Scientist: The target is a PIN-family toxin component of a toxin-antitoxin system from Alphaproteobacteria, and the binder is a 71-residue minibinder. Here are the two starting sequences.

Target: MIVVVDTSVIISAALKRDSPPDLALEAALSPHNQMIISREVRDEYREVLFRPKFDRFAPVARRAQLLDTLVDAAILISVTIDIHECADPKDDKYLALAHAGRADVIVSSDDHLLRLHPWRGIAILNPKNFIARAAITPG
Starting binder: SEVTAIATEIITYLYKNKDEKDKQKVHRKAMSLFDKIKAIATEEELDEAQDVLADTAFEVDDEMLIALFNI

Backbone model:
Amino acid sequence: MIVVVDTSVIISAALKRDSPPDLALEAALSPHNQMIISREVRDEYREVLFRPKFDRFAPVARRAQLLDTLVDAAILISVTIDIHECADPKDDKYLALAHAGRADVIVSSDDHLLRLHPWRGIAILNPKNFIARAAITPG
Amino acid sequence: SEVTAIATEIITYLYKNKDEKDKQKVHRKAMSLFDKIKAIATEEELDEAQDVLADTAFEVDDEMLIALFNI
């Protein structure tokens, strides 16, 4: 599956090892899936992962390691379309990326995104439901 | 203040529902209230609310809410 992961899942994975967000991210990075990013999404991952508010919850080194893994493993998609469908405009970038990259799924815990499921034939799943779907289609 | 009142409502809700198995239900309610804070808070009020709410989310073992309040 071609997979987009929203920033909340990335941050939550960094905050707690073996949590549903962490396991979902591991599944998205498995050989039978392909995570995609855009420049705008990658820049948000970097900006949010290193907010000082997270320092008391997870070491900077762990967050840096995670970002390096994601940037190395994900395919960068050039996104030229504008989408304005989310209640929070900052979330529109995930829809634009998923459409441009022909994603099968967006993984999110944000209700504003989850309520759009299914969106233009793209599934929007929480981490637990994504893990279950990834287990049905093993390599 | 109104921000403080809404933040207190979120805190109370999270502690009352710390054992709720449907986490999506909890996140939906908490973030609906948090959106009201974002709509009216000054930058300083939002910053303070985010810290208090992140600490509460940590206390109830909900790392996703720590992320959601601070994105």

Where do they meet?

Colleague: Binder helices 2, 3 and 4 and the end of the chain cover a site made mostly of target helices. One part is greasy, with the target's I11, L15, F54 and F57. Around it lie positive charges, K16, R51, K53 and R56, while D111 adds a negative one. The binder's D47, D51 and D55 face the target's K53 and R56, its R28 faces D111, and its M64, I66 and A67 lie on the greasy part. The structures and the verdicts here both come from computation, not from binding measured in a laboratory.

Scientist: The first trial is D47E, in binder helix 3. It keeps the charge and lengthens the side chain. What happens?

Colleague: D47E is a poorer predicted binder than the baseline, so D47 stays. D47 forms a salt bridge with the target's K53, and its backbone hydrogen-bonds to K53 too. E47 holds neither contact steadily. The binder's D51 also loses its salt bridge with K53, although N70 gains a hydrogen bond there. The extra length probably suits this spot less well, since the charge is unchanged.

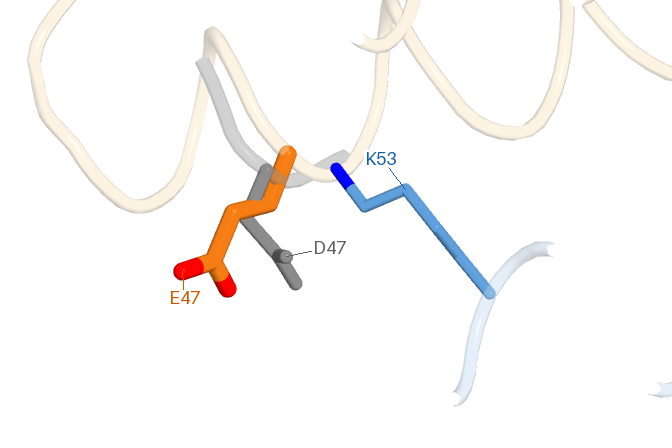
Close-up of D47E, with the old side chain gray, the new one orange and the target's K53 blue. Dashes in these pictures mark polar contacts in a single prediction; a bond that most other predictions lack is treated as absent in the text.

Scientist: And D47S, which is shorter and has no charge?

Colleague: That mutation is predicted to be severely damaging, and the baseline stands. The model finds no reliable placement for the variant, so there are no new contacts to compare. What S47 cannot offer is a negative charge for the target's K53, which is a likely part of the problem.

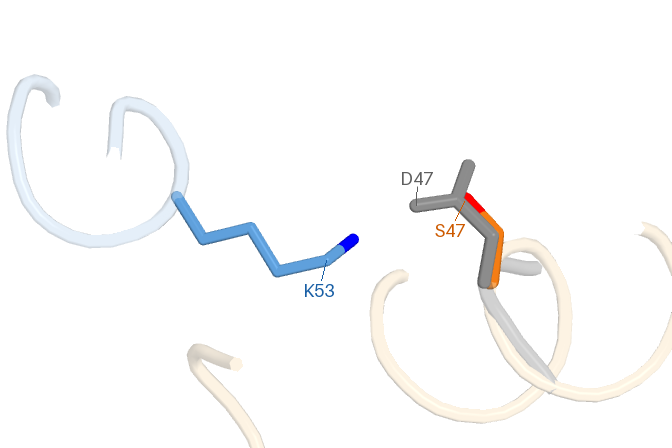
Close-up of D47S, laid onto the earlier design's pose, with the target's K53.

Scientist: Next is A54R, also in helix 3. Is there room for a large, charged side chain?

Colleague: Apparently not: A54R is predicted to diminish binding greatly, and A54 is kept. The small A54 rests against the target's F57. With R54 the predicted complex is no longer dependable. Bulk is one plausible cause, and a positive charge near the target's K53 and R56 is another.

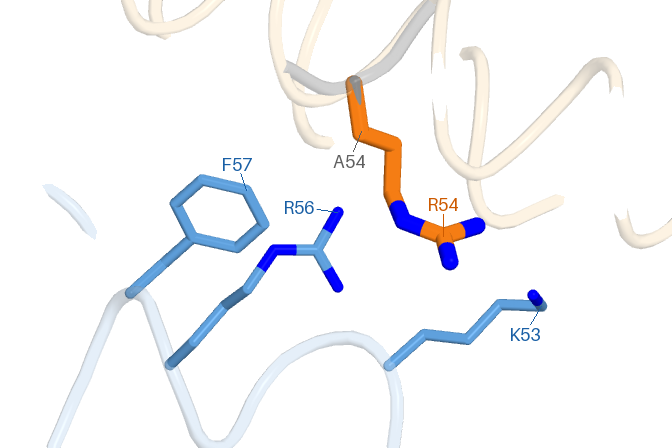
Close-up of A54R, laid onto the earlier design's pose, with the target's K53, R56 and F57.

Scientist: What about R28F in helix 2, trading a charge for an aromatic ring?

Colleague: It is a far poorer predicted binder, so R28 remains. R28 lies against the target's D111 and forms a salt bridge with it. F28 cannot pair with that negative charge, which may explain the result, but the variant's pose is too uncertain to show what replaces the contact.

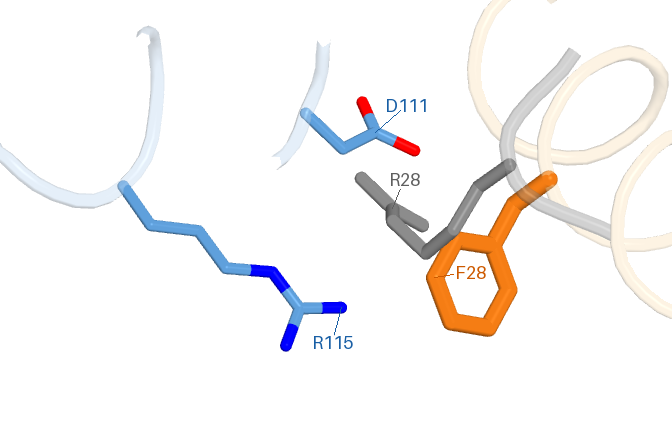
Close-up of R28F, with the target's D111 and R115.

Scientist: Now N70L, near the end of helix 4. Does a greasy side chain suit that position?

Colleague: Yes, N70L is predicted to be advantageous and becomes the new baseline. N70 touches the target's K53 and F54, and its backbone hydrogen-bonds to R51. L70 keeps all of that and adds F57. Elsewhere, the binder's Q50 loses its contact with K53 and I66 its contact with F54. The likely gain is a nonpolar side chain against the target's aromatic rings.

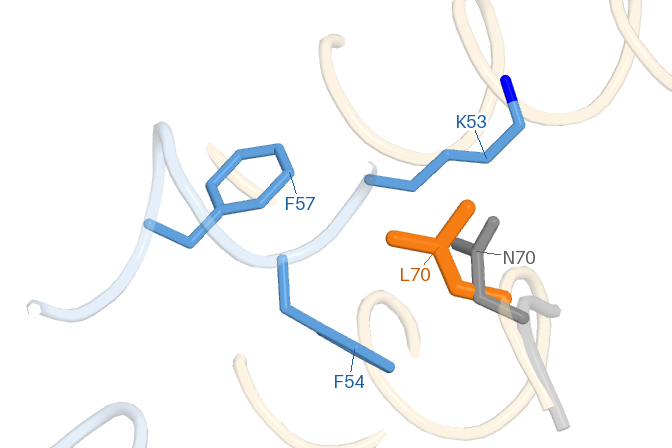
Close-up of N70L, with the target's K53, F54 and F57.

Scientist: The following trial pairs two mutations, L70Q/I71M, at the end of the binder chain. How does the pair do?

Colleague: It is a poorer predicted binder than the baseline, and neither mutation is carried forward. Q70 keeps the backbone bond to the target's R51 and the contacts with K53 and F54, but loses F57. M71 still touches T7 and S8, but not I11 or V48. Less nonpolar contact may be the reason, though the pair doesn't show which mutation costs more.

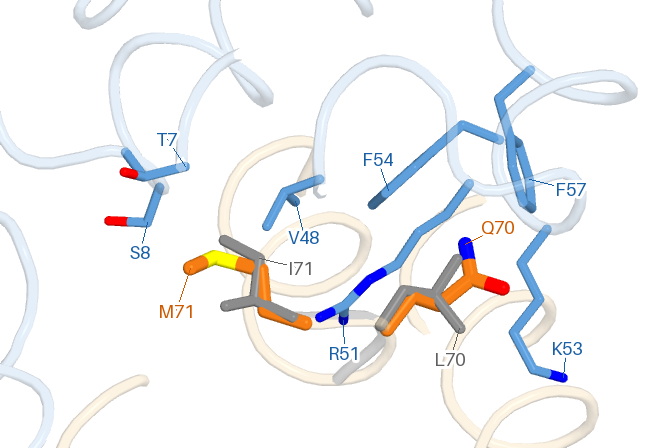
Close-up of L70Q/I71M, with the target's T7, S8, V48, R51, K53, F54 and F57.

Scientist: K23D reverses a charge in helix 2. Does that matter?

Colleague: Hardly. K23D is predicted to be tolerated, with no real change, and the baseline keeps K23. That lysine has no steady contact with the target, whereas D23 forms a salt bridge with the target's K128. The opposite charges explain the new contact, but it brings no predicted gain.

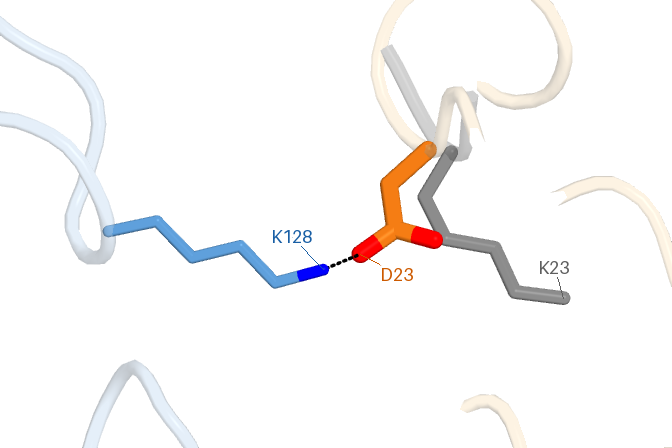
Close-up of K23D, with the target's K128.

Scientist: And D61E, in the loop before helix 4?

Colleague: About level with the baseline, so D61 stays. Both D61 and E61 form a salt bridge with the target's K16. The charge is the same, and here the extra length seems to make little difference.

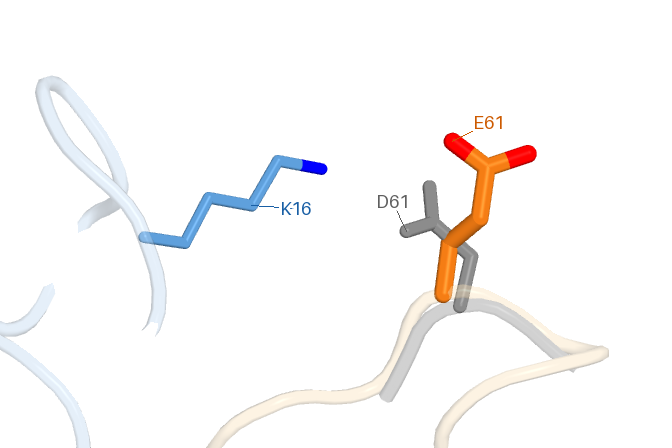
Close-up of D61E, with the target's K16.

Scientist: Another pair now, D51F/I71N. One mutation is in helix 3, the other at the chain's end.

Colleague: Together they are predicted to diminish binding, and the baseline is unchanged. D51 has salt bridges with the target's K53 and R56. F51 loses both, though it lies against R56 and keeps its backbone bond to that residue. N71 gains a hydrogen bond to S8 and keeps the backbone bond to R51, but gives up the nonpolar contacts I71 makes with T7, I11 and V48. The lost charge pairing is a reasonable suspect, but the two effects cannot be separated.

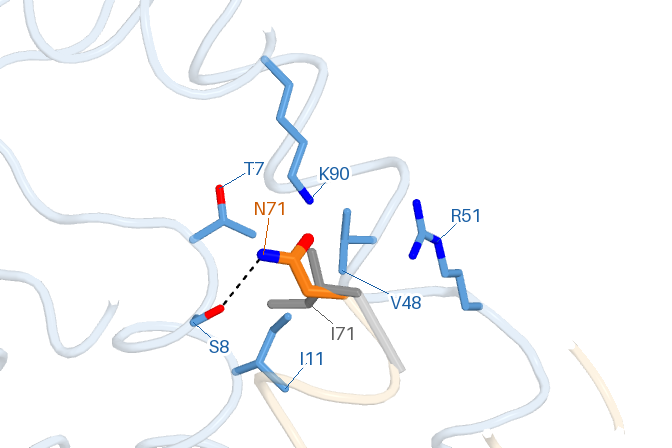
Close-up of I71N from the D51F/I71N pair, with the target's T7, S8, I11, V48, R51 and K90.

Scientist: What if residue 71 changes alone, and only slightly, as I71V?

Colleague: Then the prediction barely moves, and I71 is retained. V71 touches only the target's S8, where I71 also reaches T7, I11 and V48. The backbone bond to R51 survives, and the binder's A67 picks up a contact with S8. Position 71 seems able to lose some greasy contact without much predicted cost.

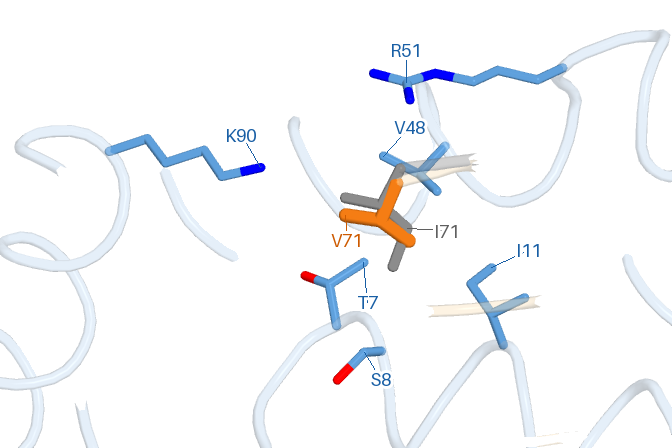
Close-up of I71V, with the target's T7, S8, I11, V48, R51 and K90.

Scientist: D47E comes up again, this time with L70 in the baseline. Does the new background rescue it?

Colleague: No, it is again a poorer predicted binder, and D47 stays. E47 has only a marginal contact with the target's K53, in place of the salt bridge and backbone bond that D47 provides. As before, the longer acid appears to be the less suitable one.

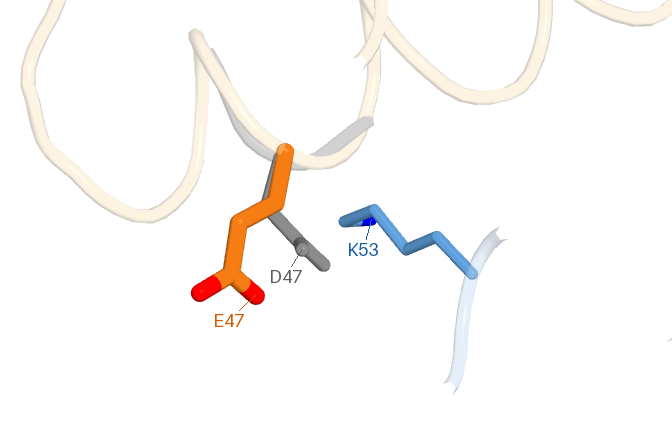
Close-up of D47E in the L70 background, with the target's K53.

Scientist: A67S puts a small polar group in the middle of helix 4. Is that a problem?

Colleague: It is predicted to be tolerated, roughly matching the baseline, which keeps A67. That alanine lies against the target's I11 and S12. S67 still touches I11 and hydrogen-bonds to S12, both to its side chain and to its backbone. The similar size probably lets serine fit, yet the added bonds bring no predicted advantage.

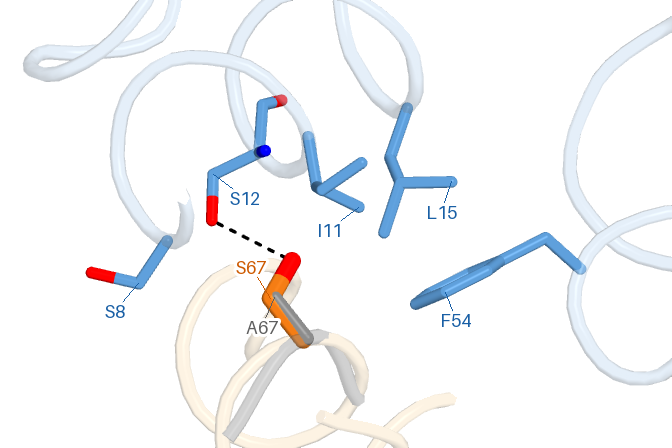
Close-up of A67S, with the target's S8, I11, S12, L15 and F54.

Scientist: Next come two mutations together, F58Y/E63F, one late in helix 3 and the other early in helix 4.

Colleague: The pair is a better predicted binder, and both mutations enter the baseline. Y58 stays against the target's F57, as F58 does. F63 keeps E63's contacts with L15 and K16 but loses S12, and the binder's D61 loses its salt bridge with K16. The contact list doesn't account for the gain. An aromatic ring beside L15 may help, but this trial cannot divide the credit.

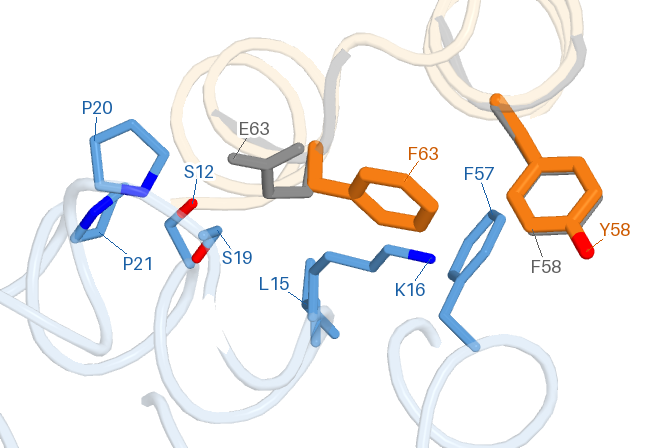
Close-up of F58Y/E63F, with the target's S12, L15, K16, S19, P20, P21 and F57.

Scientist: If A67 accepts serine, does it accept the bulkier A67V?

Colleague: No, A67V is predicted to be strongly damaging, and A67 remains. V67 touches more of the target, adding S8 and L15 to I11 and S12. Meanwhile the backbone bonds from the binder's D47 to K53 and D51 to R56 disappear, and M64 loses V9. The added bulk may disturb the fit of the surrounding helices.

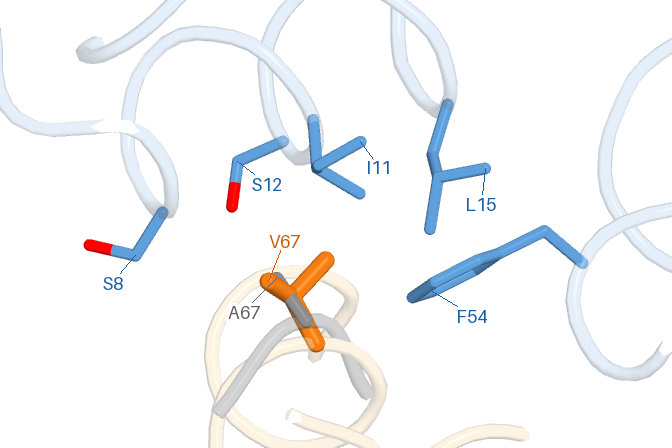
Close-up of A67V, with the target's S8, I11, S12, L15 and F54.

Scientist: Then A54M/M64Y, which enlarges one side chain in helix 3 and places a ring in helix 4?

Colleague: The pair is a far poorer predicted binder, and neither mutation is kept. M54 holds the target's F57 and adds K53. But where M64 touches S8, V9, S12, P21 and S109, Y64 keeps only S109, and the backbone bond to S12 is gone. Tyrosine's size and polarity may suit that spot badly, but A54M could contribute too.

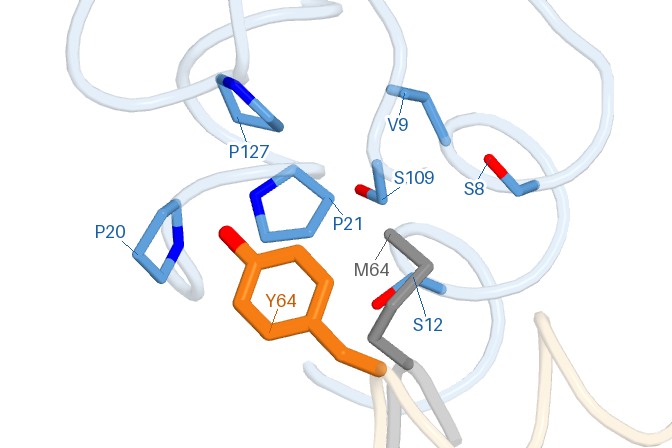
Close-up of M64Y from the A54M/M64Y pair, with the target's S8, V9, S12, P20, P21, S109 and P127.

Scientist: L70 helps, so what does a larger greasy residue do there? The mutation is L70F.

Colleague: It is predicted to diminish binding sharply, so L70 stays. Oddly, F70 keeps every listed contact: the target's K53, F54 and F57, plus the backbone bond to R51. The only recorded loss is between the binder's I71 and I11. That hardly explains so large a drop; the ring's size may be at fault.

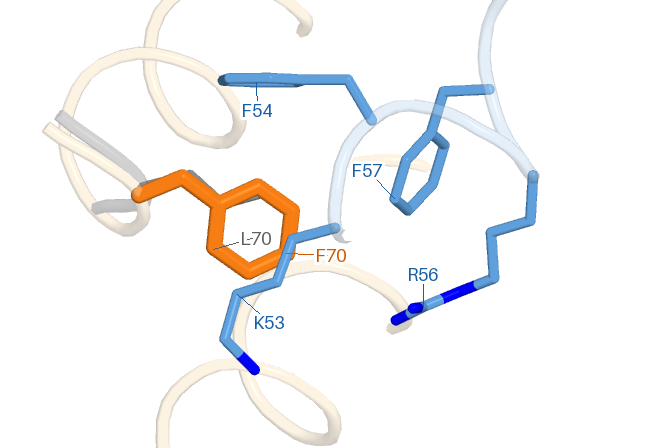
Close-up of L70F, with the target's K53, F54, R56 and F57.

Scientist: M64Y is now tried alone. Does it recover without A54M?

Colleague: It doesn't: M64Y by itself is predicted to be severely damaging, and the baseline keeps M64. Y64 gains hydrogen bonds to the target's S8 and to the backbone of S109 and D110. It loses V9, P21 and the backbone bond to S12. The new polar contacts evidently don't compensate in the prediction. So M64Y is enough to spoil the design, while A54M's own effect stays unknown.

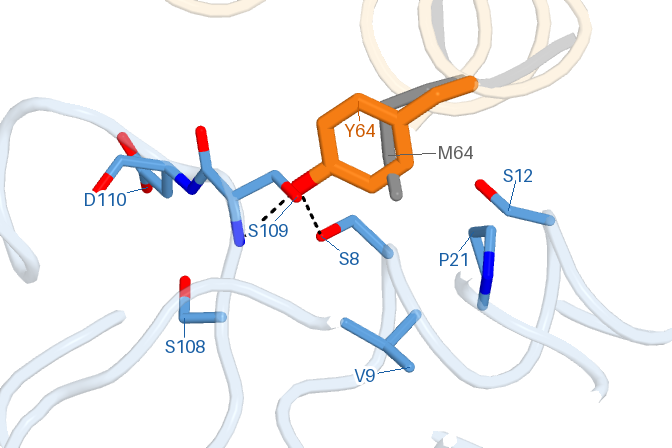
Close-up of M64Y alone, with the target's S8, V9, S12, P21, S108, S109 and D110.

Scientist: Back at the chain's end, what does I71T do?

Colleague: I71T is predicted to boost binding and joins the baseline. T71 keeps the contact with the target's V48 and the backbone bond to R51, but gives up T7, S8 and I11. Fewer contacts with a better prediction is a result the contacts do not explain. At most, it suggests that this position doesn't need a large greasy side chain.

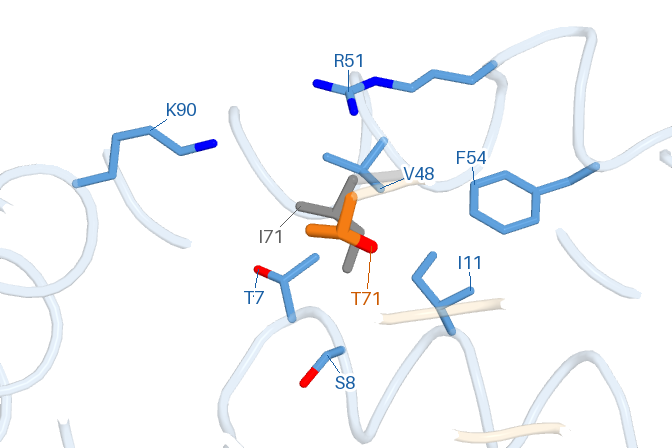
Close-up of I71T, with the target's T7, S8, I11, V48, R51, F54 and K90.

Scientist: And F63L, which keeps position 63 greasy but removes the ring?

Colleague: It is a poorer predicted binder, so F63 stays. L63 still touches the target's L15 and K16. The binder's D35 gains a hydrogen bond to H112, while M64 loses its backbone bond to S12. With the greasy character retained, the loss of the aromatic ring is a plausible reason.

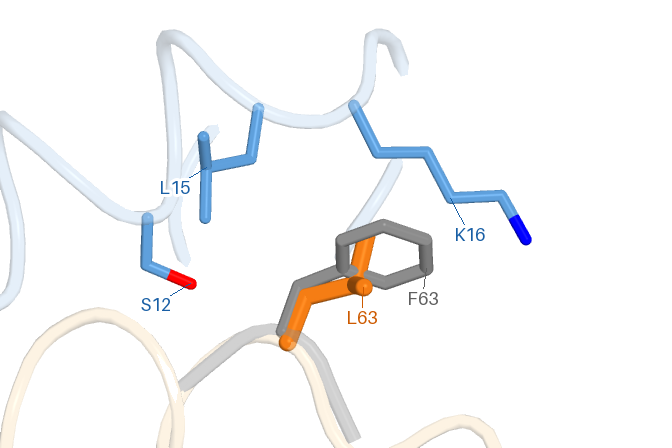
Close-up of F63L, with the target's S12, L15 and K16.

Scientist: Which design stands as the overall best?

Colleague: The one carrying N70L, F58Y, E63F and I71T, predicted to be a far better binder than the start.

Best design: SEVTAIATEIITYLYKNKDEKDKQKVHRKAMSLFDKIKAIATEEELDEAQDVLADTAYEVDDFMLIALFLT

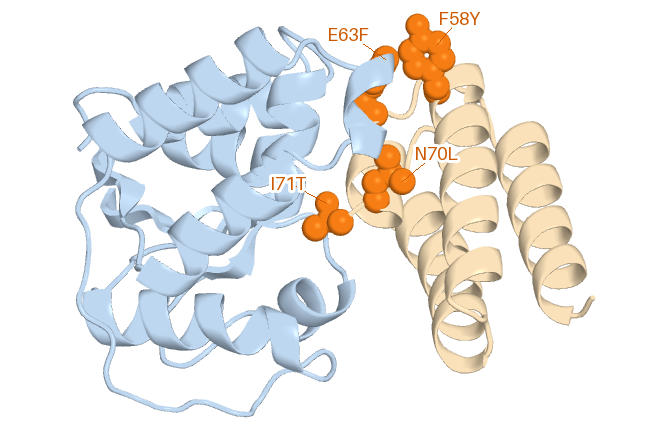
The whole final complex, with the target pale blue, the binder pale orange and the side chains that differ from the start shown as orange spheres.

Scientist: So what does this target want from a binder?

Colleague: The predictions favor a short acid at position 47, facing the target's K53: glutamate is worse in both trials, and serine much worse. D51 and D55 also pair with the target's positive charges, though D55 is untested and D51 changes only alongside I71N. Keep arginine at 28 opposite D111; phenylalanine fails there.

At 70, leucine is favored over asparagine, and phenylalanine is sharply worse. Keep methionine at 64, where added hydrogen bonds do not rescue tyrosine. Position 67 needs something small: alanine or serine passes, valine does not. Position 54 is best left as alanine, since arginine fails, while methionine is tested only beside M64Y.

At 63, phenylalanine is favored over leucine, but its gain over glutamate arrives together with F58Y, so that credit stays shared. At 71, threonine is favored and valine is neutral, for reasons the contacts leave open. Above all, avoid judging a mutation by its number of contacts: V67 gains some and is predicted to fail, while T71 loses some and is predicted to help.